Mutating a nanobody against a Mytilus globin

The target is a globin domain-containing protein from Mytilus: MGALKSKFKGSKSKSSQKAKTKIHLPESSSAKKTVDPRLPFQTYRQIFSLRNAWKAVTRSMEETAKENLMRFLKKHEQYAEYFPSYDTNKSEEDIKDSFEFENDALEIFGLFDDVVNNLEEVDKALVEISHVFSTNEKISEILKAMDPTFMGLLSEILGDRYTETTEENFRLLYDFVLTEGEKCIGGKS

The starting nanobody, numbered sequentially along its chain, is: EVQLVESGGGLVQPGGSLRLSCAASGFTSGVPRLIGWVRRAPGKGEELVARLYLSRGSTSYADSVKGRFTISADISKNTAYLQMNSLRVEDTAVYYCAKIGISPSKGGLSATYWGQGTLVTVSS

Predicted starting complex, target first:
Amino acid sequence: MGALKSKFKGSKSKSSQKAKTKIHLPESSSAKKTVDPRLPFQTYRQIFSLRNAWKAVTRSMEETAKENLMRFLKKHEQYAEYFPSYDTNKSEEDIKDSFEFENDALEIFGLFDDVVNNLEEVDKALVEISHVFSTNEKISEILKAMDPTFMGLLSEILGDRYTETTEENFRLLYDFVLTEGEKCIGGKS
Amino acid sequence: EVQLVESGGGLVQPGGSLRLSCAASGFTSGVPRLIGWVRRAPGKGEELVARLYLSRGSTSYADSVKGRFTISADISKNTAYLQMNSLRVEDTAVYYCAKIGISPSKGGLSATYWGQGTLVTVSS
Repeated sequence: MGALKSKFKGSKSKSSQKAKTKIHLPESSSAKKTVDPRLPFQTYRQIFSLRNAWKAVTRSMEETAKENLMRFLKKHEQYAEYFPSYDTNKSEEDIKDSFEFENDALEIFGLFDDVVNNLEEVDKALVEISHVFSTNEKISEILKAMDPTFMGLLSEILGDRYTETTEENFRLLYDFVLTEGEKCIGGKS
Repeated sequence: EVQLVESGGGLVQPGGSLRLSCAASGFTSGVPRLIGWVRRAPGKGEELVARLYLSRGSTSYADSVKGRFTISADISKNTAYLQMNSLRVEDTAVYYCAKIGISPSKGGLSATYWGQGTLVTVSS
């Protein structure tokens, strides 16, 4: 079987001498600034913080992704059969240099990257999550087992920048993907 | 609805060139952030031949096409491309544009969305 598969500080003007006590925003403008309640984030500040941290850990995206998958498979050899690119007859360096291993690794980070980049259009993020989980029987199990490796590596990359806020935002992201993904599996069975 | 629509396939002689196009619609970034070209040749399974990670501009290629094929994208046109040079008879296949995803149950690659495919025939 060959390899598969193929984007203000708001303040009220003092010239408004009879201003109402509530803020009058256009409904479309308010909707763009209100975090979708389906997300695990309550404020736009949390999303901004998440995206800054995510950008930092993905600066060397290919290397981060490959290190994550390598660490995971070394610890969880029972999943190696799902990653033929993890050829244990080769050295770790040769595995990491292969086209297929890099693509497998980037596919995992690509799911989270798609979610991070679609938080303003949650329906698109949910569609992506749903499609991945509904077409991959083992993805939920694999991501649950990968959790400590994923979080540990991001902490290592960020070092002192891995604050309690950053950790919570990554936790919220990871758990969101798993929770929403598992809803799609449960709905199908 | 998200869609990927391939075009540009055809008949070409060995040593020739073709440029495949993939029109994307319904994706927030215009083109999927992790997009690839997969081919299905007679007597073989599916093979990922090229992959582009859009936000980094990084590309990867199967050894069978490295140096001959180039993947690219034009975000302003919501279109990805596969430039195929120095074509060989063994490049004959149906080529699919795909959003690449995880497929652990199938021993590797998964495409989240597939186009209909475009046929490339390389023969004299």

All structures and outcomes here are computed predictions, with no experiment behind them.

Problem: How would you describe the impact of the nanobody mutations Ala98His/Ala111Phe on binding?

Solution: Negligible, the prediction says. Neither CDR3 position holds a steady contact with the target, before or after enlargement. The pose shifts, with binder Arg51 gaining target Leu106 and binder Leu34 leaving target Glu107. The starting design remains the parent, the best so far, from which the next variant is made.

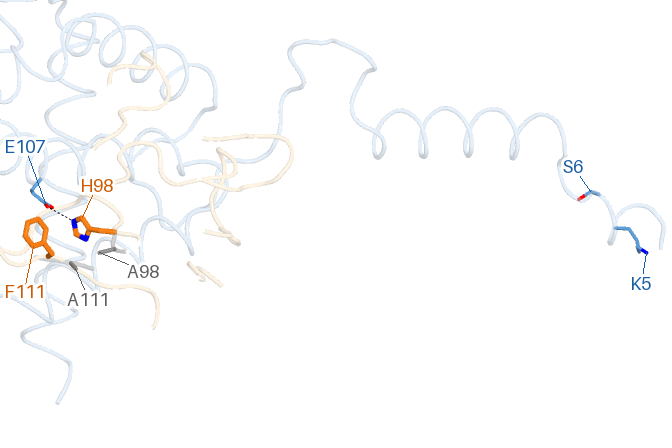
Ala98His/Ala111Phe is shown with target Lys5, Ser6 and Glu107, with old side chains gray, new ones orange and target residues blue. These views use one predicted model apiece and draw its polar contacts as dashes; the text goes by what most predictions agree on, which may be fewer bonds.

Problem: After Leu34Tyr/Ile102Val, how well does this nanobody bind?

Solution: Less well than before, by prediction. In the parent, Leu34 of CDR1 and Ile102 of CDR3 both rest against target Glu107, and Ile102 also reaches target Ile108. The variant cannot be placed reliably. Enlarging one side chain while shortening the other may spoil their shared fit, and the parent stays.

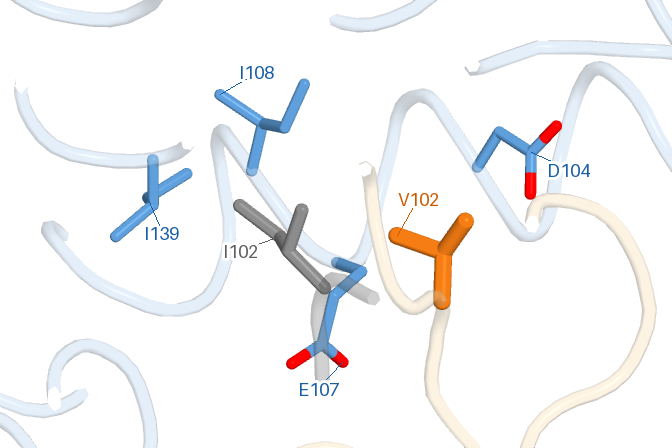
Ile102Val is shown with target Asp104, Glu107, Ile108 and Ile139.

Problem: Does Thr28Ile/Arg51Asn/Ser103Tyr improve complementarity with the target?

Solution: No, predicted binding worsens, and no dependable pose emerges. The parent's Thr28 only grazes the target, and its Ser103 bonds through the backbone to target Asn136. Arg51 in CDR2 forms a salt bridge with target Glu102 and a hydrogen bond to target Asn103. A short, neutral asparagine cannot supply that bridge, one plausible cost.

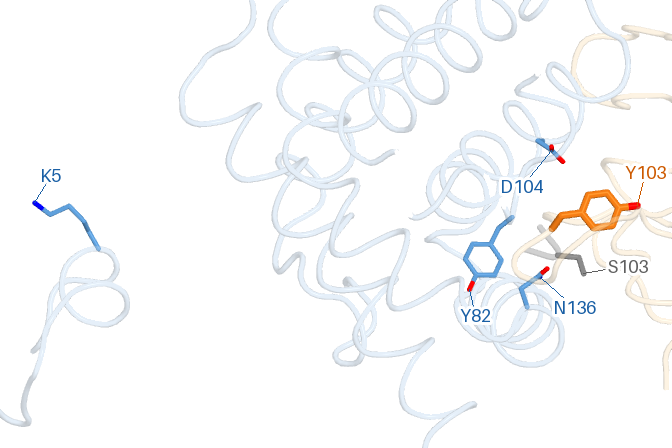
Ser103Tyr is shown with target Tyr82, Asp104 and Asn136.

Problem: Would Gly26Gln/Tyr53His tighten or loosen the grip on the target?

Solution: Loosen it, in the model, which leaves the pose uncertain. Gly26 in CDR1 has no lasting contact, whereas Tyr53 in CDR2 lies against target Met61 and hydrogen-bonds to target Asp113. Histidine may be too short to do both jobs.

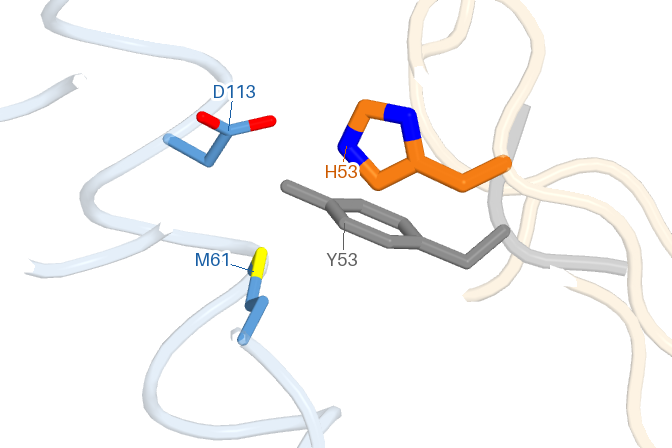
Tyr53His is shown with target Met61 and Asp113.

Problem: How would you describe the impact of Pro104Leu/Lys106Gly?

Solution: Positive for predicted binding, and this variant becomes the parent. In CDR3, Pro104 touches target Tyr82, Asn136 and Ile142, while leucine keeps only Tyr82. Position 106 has no steady partner either way. The gains lie nearby: binder Ile100 meets target Asn103, and the backbone of binder Ser103 bonds to target Asp104. Binder Ile102 trades its hydrogen bond to target Asn136 for packing. Removing a rigid proline and adding a flexible glycine may let the loop settle better.

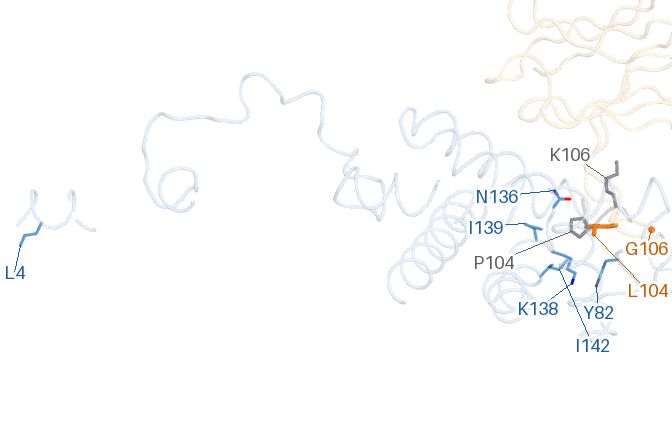
Pro104Leu/Lys106Gly is shown with target Tyr82, Asn136, Ile139 and Ile142.

Problem: After Leu34Ile/Ile102Thr, how well does the nanobody bind?

Solution: Far less well, we predict, with no convincing pose. In the new parent, Leu34 contacts target Leu106 and Glu107, while Ile102 sits among target Phe83, Glu107, Ile108 and Asn136. Threonine offers less nonpolar surface, and isoleucine branches closer to the backbone than leucine. Either could disturb the packing.

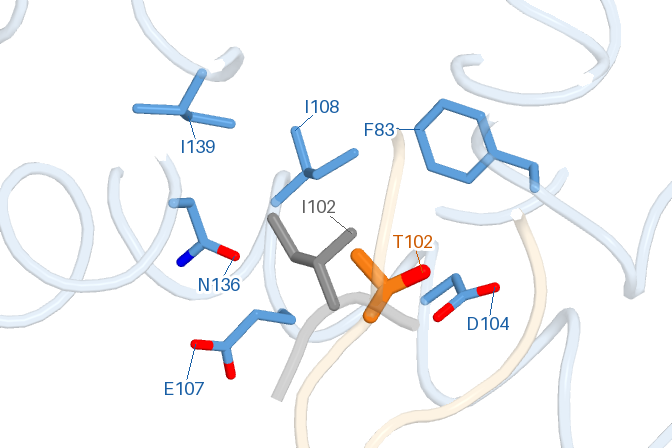
Ile102Thr, laid onto the parent's pose, is shown with target Phe83, Glu107, Ile108 and Asn136.

Problem: Does Arg33Tyr/Ile102Tyr improve the fit at the interface?

Solution: No, computed binding worsens greatly, and the placement becomes unreliable. Arg33 in CDR1 forms salt bridges with target Asp114 and Glu128, which neutral tyrosine cannot replace. The ring at binder position 102 may also crowd target Phe83 and Ile108.

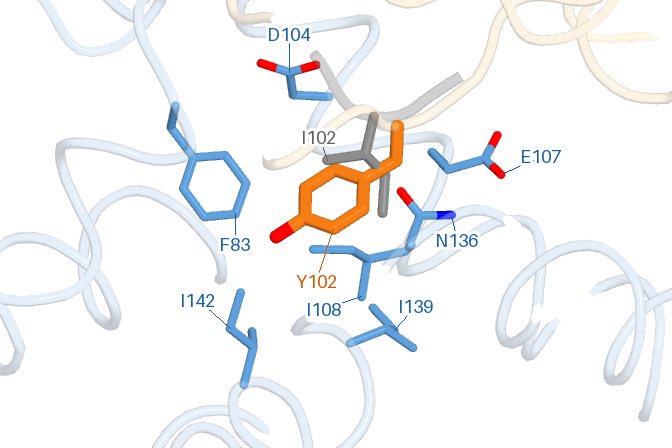
Ile102Tyr is shown with target Phe83, Glu107, Ile108 and Asn136.

Problem: Would Ala50Arg/Arg51Phe/Tyr53Phe tighten or loosen the grip?

Solution: Loosen it sharply, by prediction. There is no trustworthy pose to inspect, but phenylalanines can reproduce neither binder Arg51's bridge to target Glu102 nor binder Tyr53's hydrogen bond to target Asp113. Framework Ala50, which just brushes target Phe99, also becomes bulky and charged.

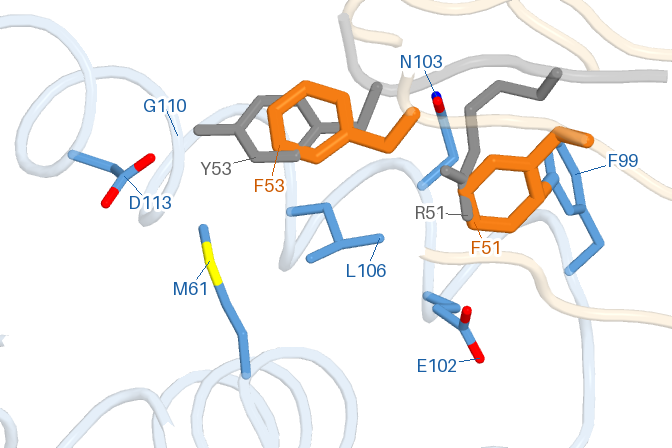
Arg51Phe/Tyr53Phe is shown with target Met61, Phe99, Glu102 and Asp113.

Problem: What impact does Arg51Thr/Tyr113Leu have on binding?

Solution: A strongly negative one is predicted, without a settled pose. Tyr113 in CDR3 only skims target His131, while binder Arg51 engages target Phe99, Glu102 and Asn103. Suspicion falls on the threonine, which lacks arginine's reach and charge, although the two mutations are not separated.

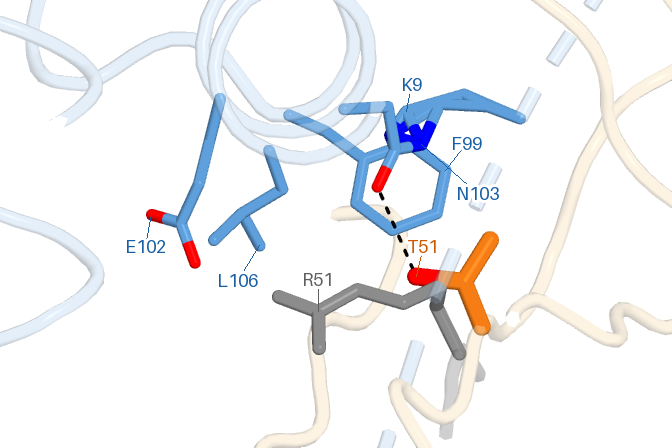
Arg51Thr is shown with target Phe99, Glu102, Asn103 and Leu106.

Problem: After Ala50Met/Tyr53Gln, how well does the nanobody bind?

Solution: Much less well, according to the model, which cannot place it with confidence. Glutamine can hydrogen-bond, but lacks the broad ring that binder Tyr53 lays against target Met61 and Gly110. Extra bulk at framework position 50 could contribute too.

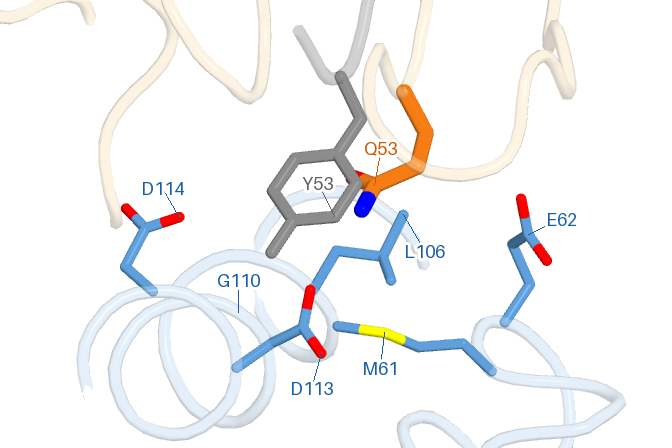
Tyr53Gln is shown with target Met61, Gly110 and Asp113.

Problem: Does Tyr53Ile/Gly101Glu/Ser103Val improve complementarity?

Solution: No, expected binding falls steeply, and the pose is unresolved. The binder gives up the hydroxyls of Tyr53 and Ser103, which bond to target Asp113 and Asp104, respectively. It also puts a negative charge where Gly101 lies close to target Asp104 and Glu107, so repulsion may add to the damage.

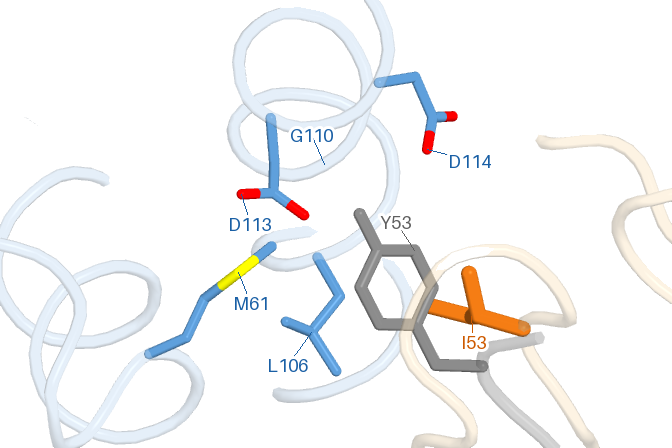
Tyr53Ile is shown with target Met61, Leu106, Gly110 and Asp113.

Problem: Would Arg51Ser/Lys99Val tighten or loosen the grip?

Solution: Loosen it, the computation suggests. Binder Ser51 hardly reaches target Phe99 and Asn103, and the bridge to target Glu102 is gone. In CDR3, Val99 loses the lysine's contact with target His131, and Ser103 releases target Asp104. New contacts from binder Arg33 to target Glu107 and Gly110 apparently do not compensate.

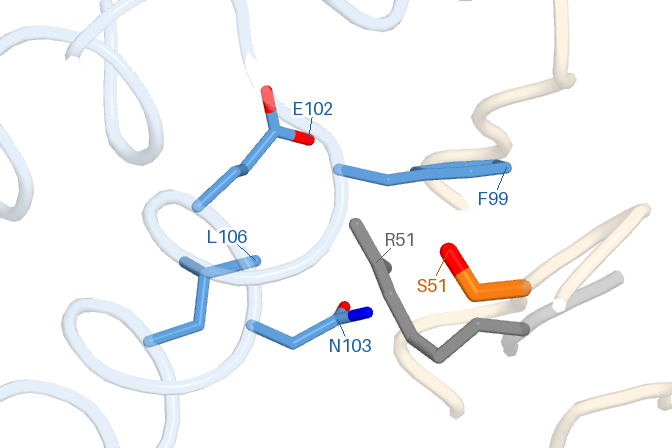
Arg51Ser is shown with target Phe99, Glu102, Asn103 and Leu106.

Problem: How would you describe the impact of Arg51Ser/Gly101Asn?

Solution: Very negative for predicted binding, with no reliable pose. The same serine fares less badly alongside Lys99Val, so the accompanying mutation seems to matter. Binder Gly101, beside target Asp104 and Glu107, may leave little room for a side chain or need glycine's backbone freedom.

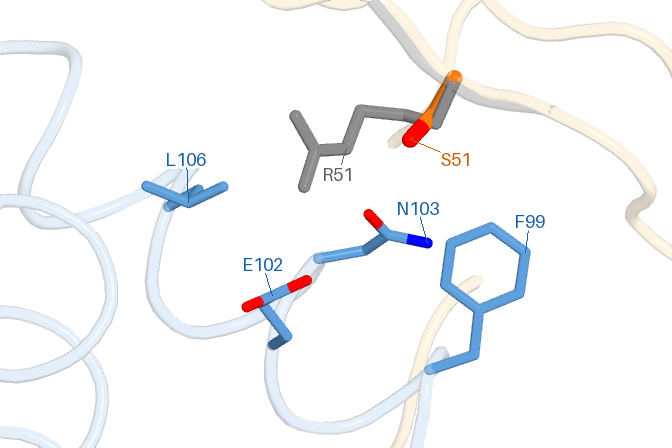
Arg51Ser, laid onto the parent's pose, is shown with target Phe99, Glu102 and Asn103.

Problem: After Arg33Lys/Arg56Val, how well does the nanobody bind?

Solution: Less well in the model, and in a shifted pose. Binder Lys33 keeps the bridge to target Asp114 but loses target Glu128, perhaps because its single amine spans less than arginine's forked tip. In CDR2, Val56 merely leans on target Thr58, whereas arginine hydrogen-bonds to it and pairs with target Asp113.

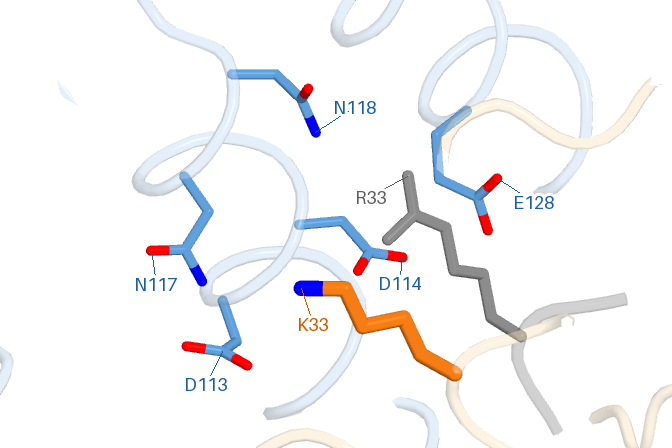
Arg33Lys is shown with target Asp113, Asp114 and Glu128.

Problem: Does Leu34Phe/Ile102Asn/Ser103Asn improve complementarity?

Solution: No, predicted binding is about unchanged, and the parent stays. Binder Phe34 retains only target Leu106, binder Asn102 retains only target Glu107, and binder position 103 loses its bonds to target Asp104. Binder Leu104 leaves target Tyr82 and gains a backbone bond to target Asn136. The contacts do not explain why so much loss is tolerated, but they warn against assuming that position 102 must be nonpolar.

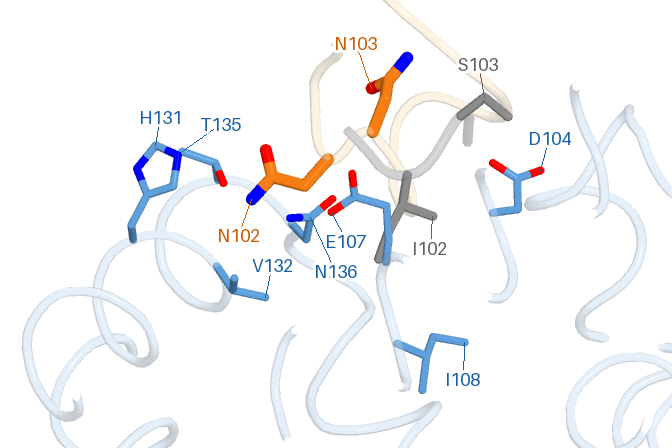
Ile102Asn/Ser103Asn is shown with target Asp104, Glu107, Ile108 and Asn136.

Problem: Would Pro32Ile/Ile102Leu/Gly108Lys tighten or loosen the grip?

Solution: Tighten it greatly, by prediction, making this the new parent. Binder Leu102 keeps target Glu107, Ile108 and Asn136, and exchanges target Phe83 for Asp104. Binder positions 32 and 108 have no steady contacts before or after. In CDR1, however, Val31 now meets target His131, and Arg33 gains packing against target Glu107 and a bond to the backbone of target Gly110. Arg33's packing against target Asp114 is lost, as is binder Ser60's bond to target Glu102. Removing the proline may free its neighbors, but no single mutation can claim the credit.

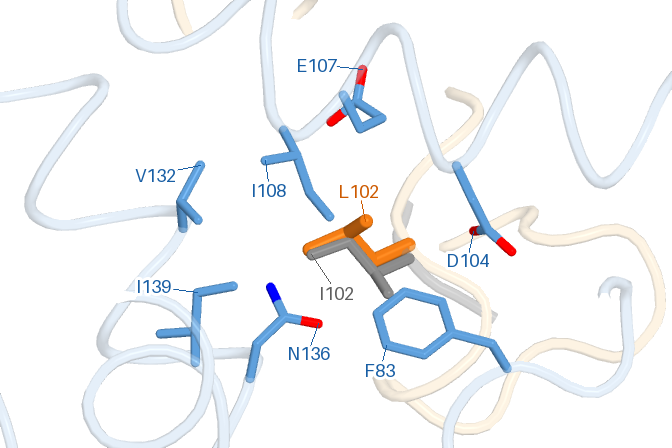
Ile102Leu is shown with target Phe83, Asp104, Glu107, Ile108 and Asn136.

Problem: What impact does Ser55Arg/Leu102Arg/Ser105Asp have on binding?

Solution: A strongly negative one, the model says. Arg55 in CDR2 gains a salt bridge with target Asp114, and binder Arg102 hydrogen-bonds to target Asn136. Yet Arg102 loses target Ile108, binder Asp105 finds no partner, and CDR1 gives up contacts with target His131 and Glu107. A charge may be costly in the partly nonpolar site around position 102, and new polar bonds alone do not ensure a better design.

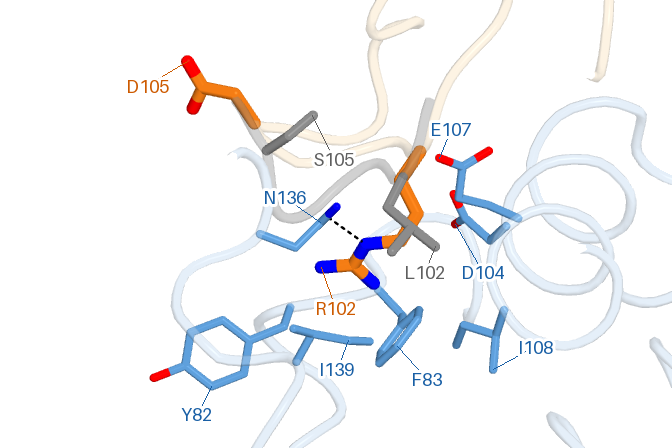
Leu102Arg/Ser105Asp is shown with target Asp104, Glu107, Ile108 and Asn136.

Problem: After Gly107Asp/Ser110Gly, how well does the nanobody bind?

Solution: Better than before, we predict, and both mutations are kept. Neither new CDR3 residue contacts the target steadily, and Ser110's faint touch on target Asp104 disappears. Binder Lys108, lying between them, now rests against target Glu100, which suggests an indirect benefit through loop shape.

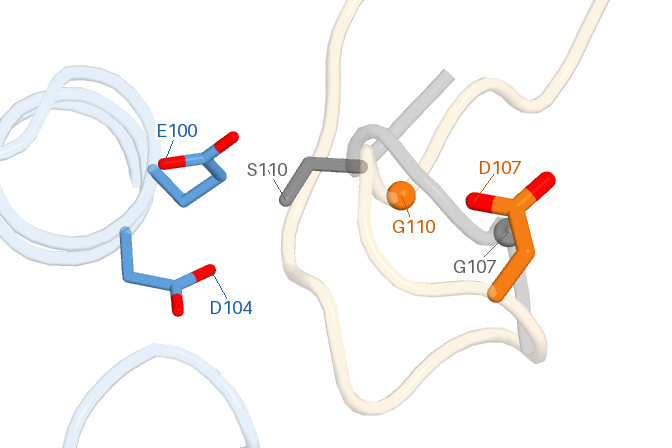
Gly107Asp/Ser110Gly is shown with target Glu100 and Asp104.

The best design overall carries Pro32Ile/Ile102Leu/Pro104Leu/Lys106Gly/Gly107Asp/Gly108Lys/Ser110Gly. Its interface is modelled with confidence, and it is predicted to bind far better than the start.

Its sequence is: EVQLVESGGGLVQPGGSLRLSCAASGFTSGVIRLIGWVRRAPGKGEELVARLYLSRGSTSYADSVKGRFTISADISKNTAYLQMNSLRVEDTAVYYCAKIGLSLSGDKLGATYWGQGTLVTVSS

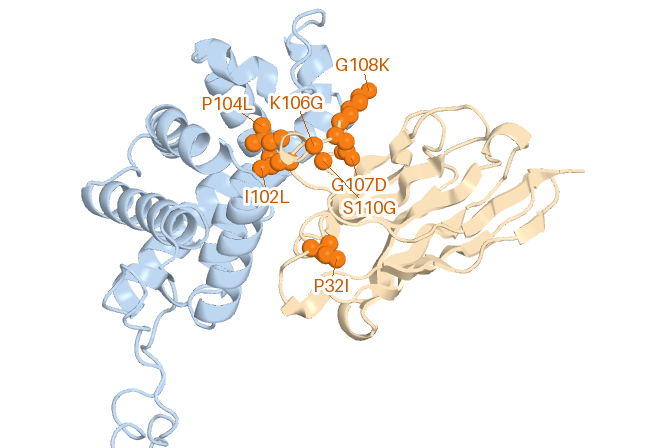
The whole final complex is shown with the target pale blue, the binder pale orange and side chains that differ from the start as orange spheres.

What, then, does this target want? The predictions favor long, positive side chains facing its acidic helices. In the final design, binder Arg33 pairs with target Glu107, Asp114 and Glu128, binder Arg51 with target Glu102, and binder Arg56 with target Asp113. They also favor tyrosine at binder position 53, which ends up against target Met61 and Leu106, though without its earlier hydrogen bond. Every variant replacing one of these residues fares worse, always with other mutations present.

For packing, the favored design has leucines at binder position 34, against target Leu106 and Glu107, at 102, beside target Ile108, and at 104, against target Tyr82, Phe83 and Ile142. Each improvement also includes mutations at loop positions without steady contacts, so those deserve attention too. The predictions argue against shortening or neutralizing the three arginines, replacing Tyr53, adding a side chain at Gly101, or putting anything as large as tyrosine or arginine at binder position 102.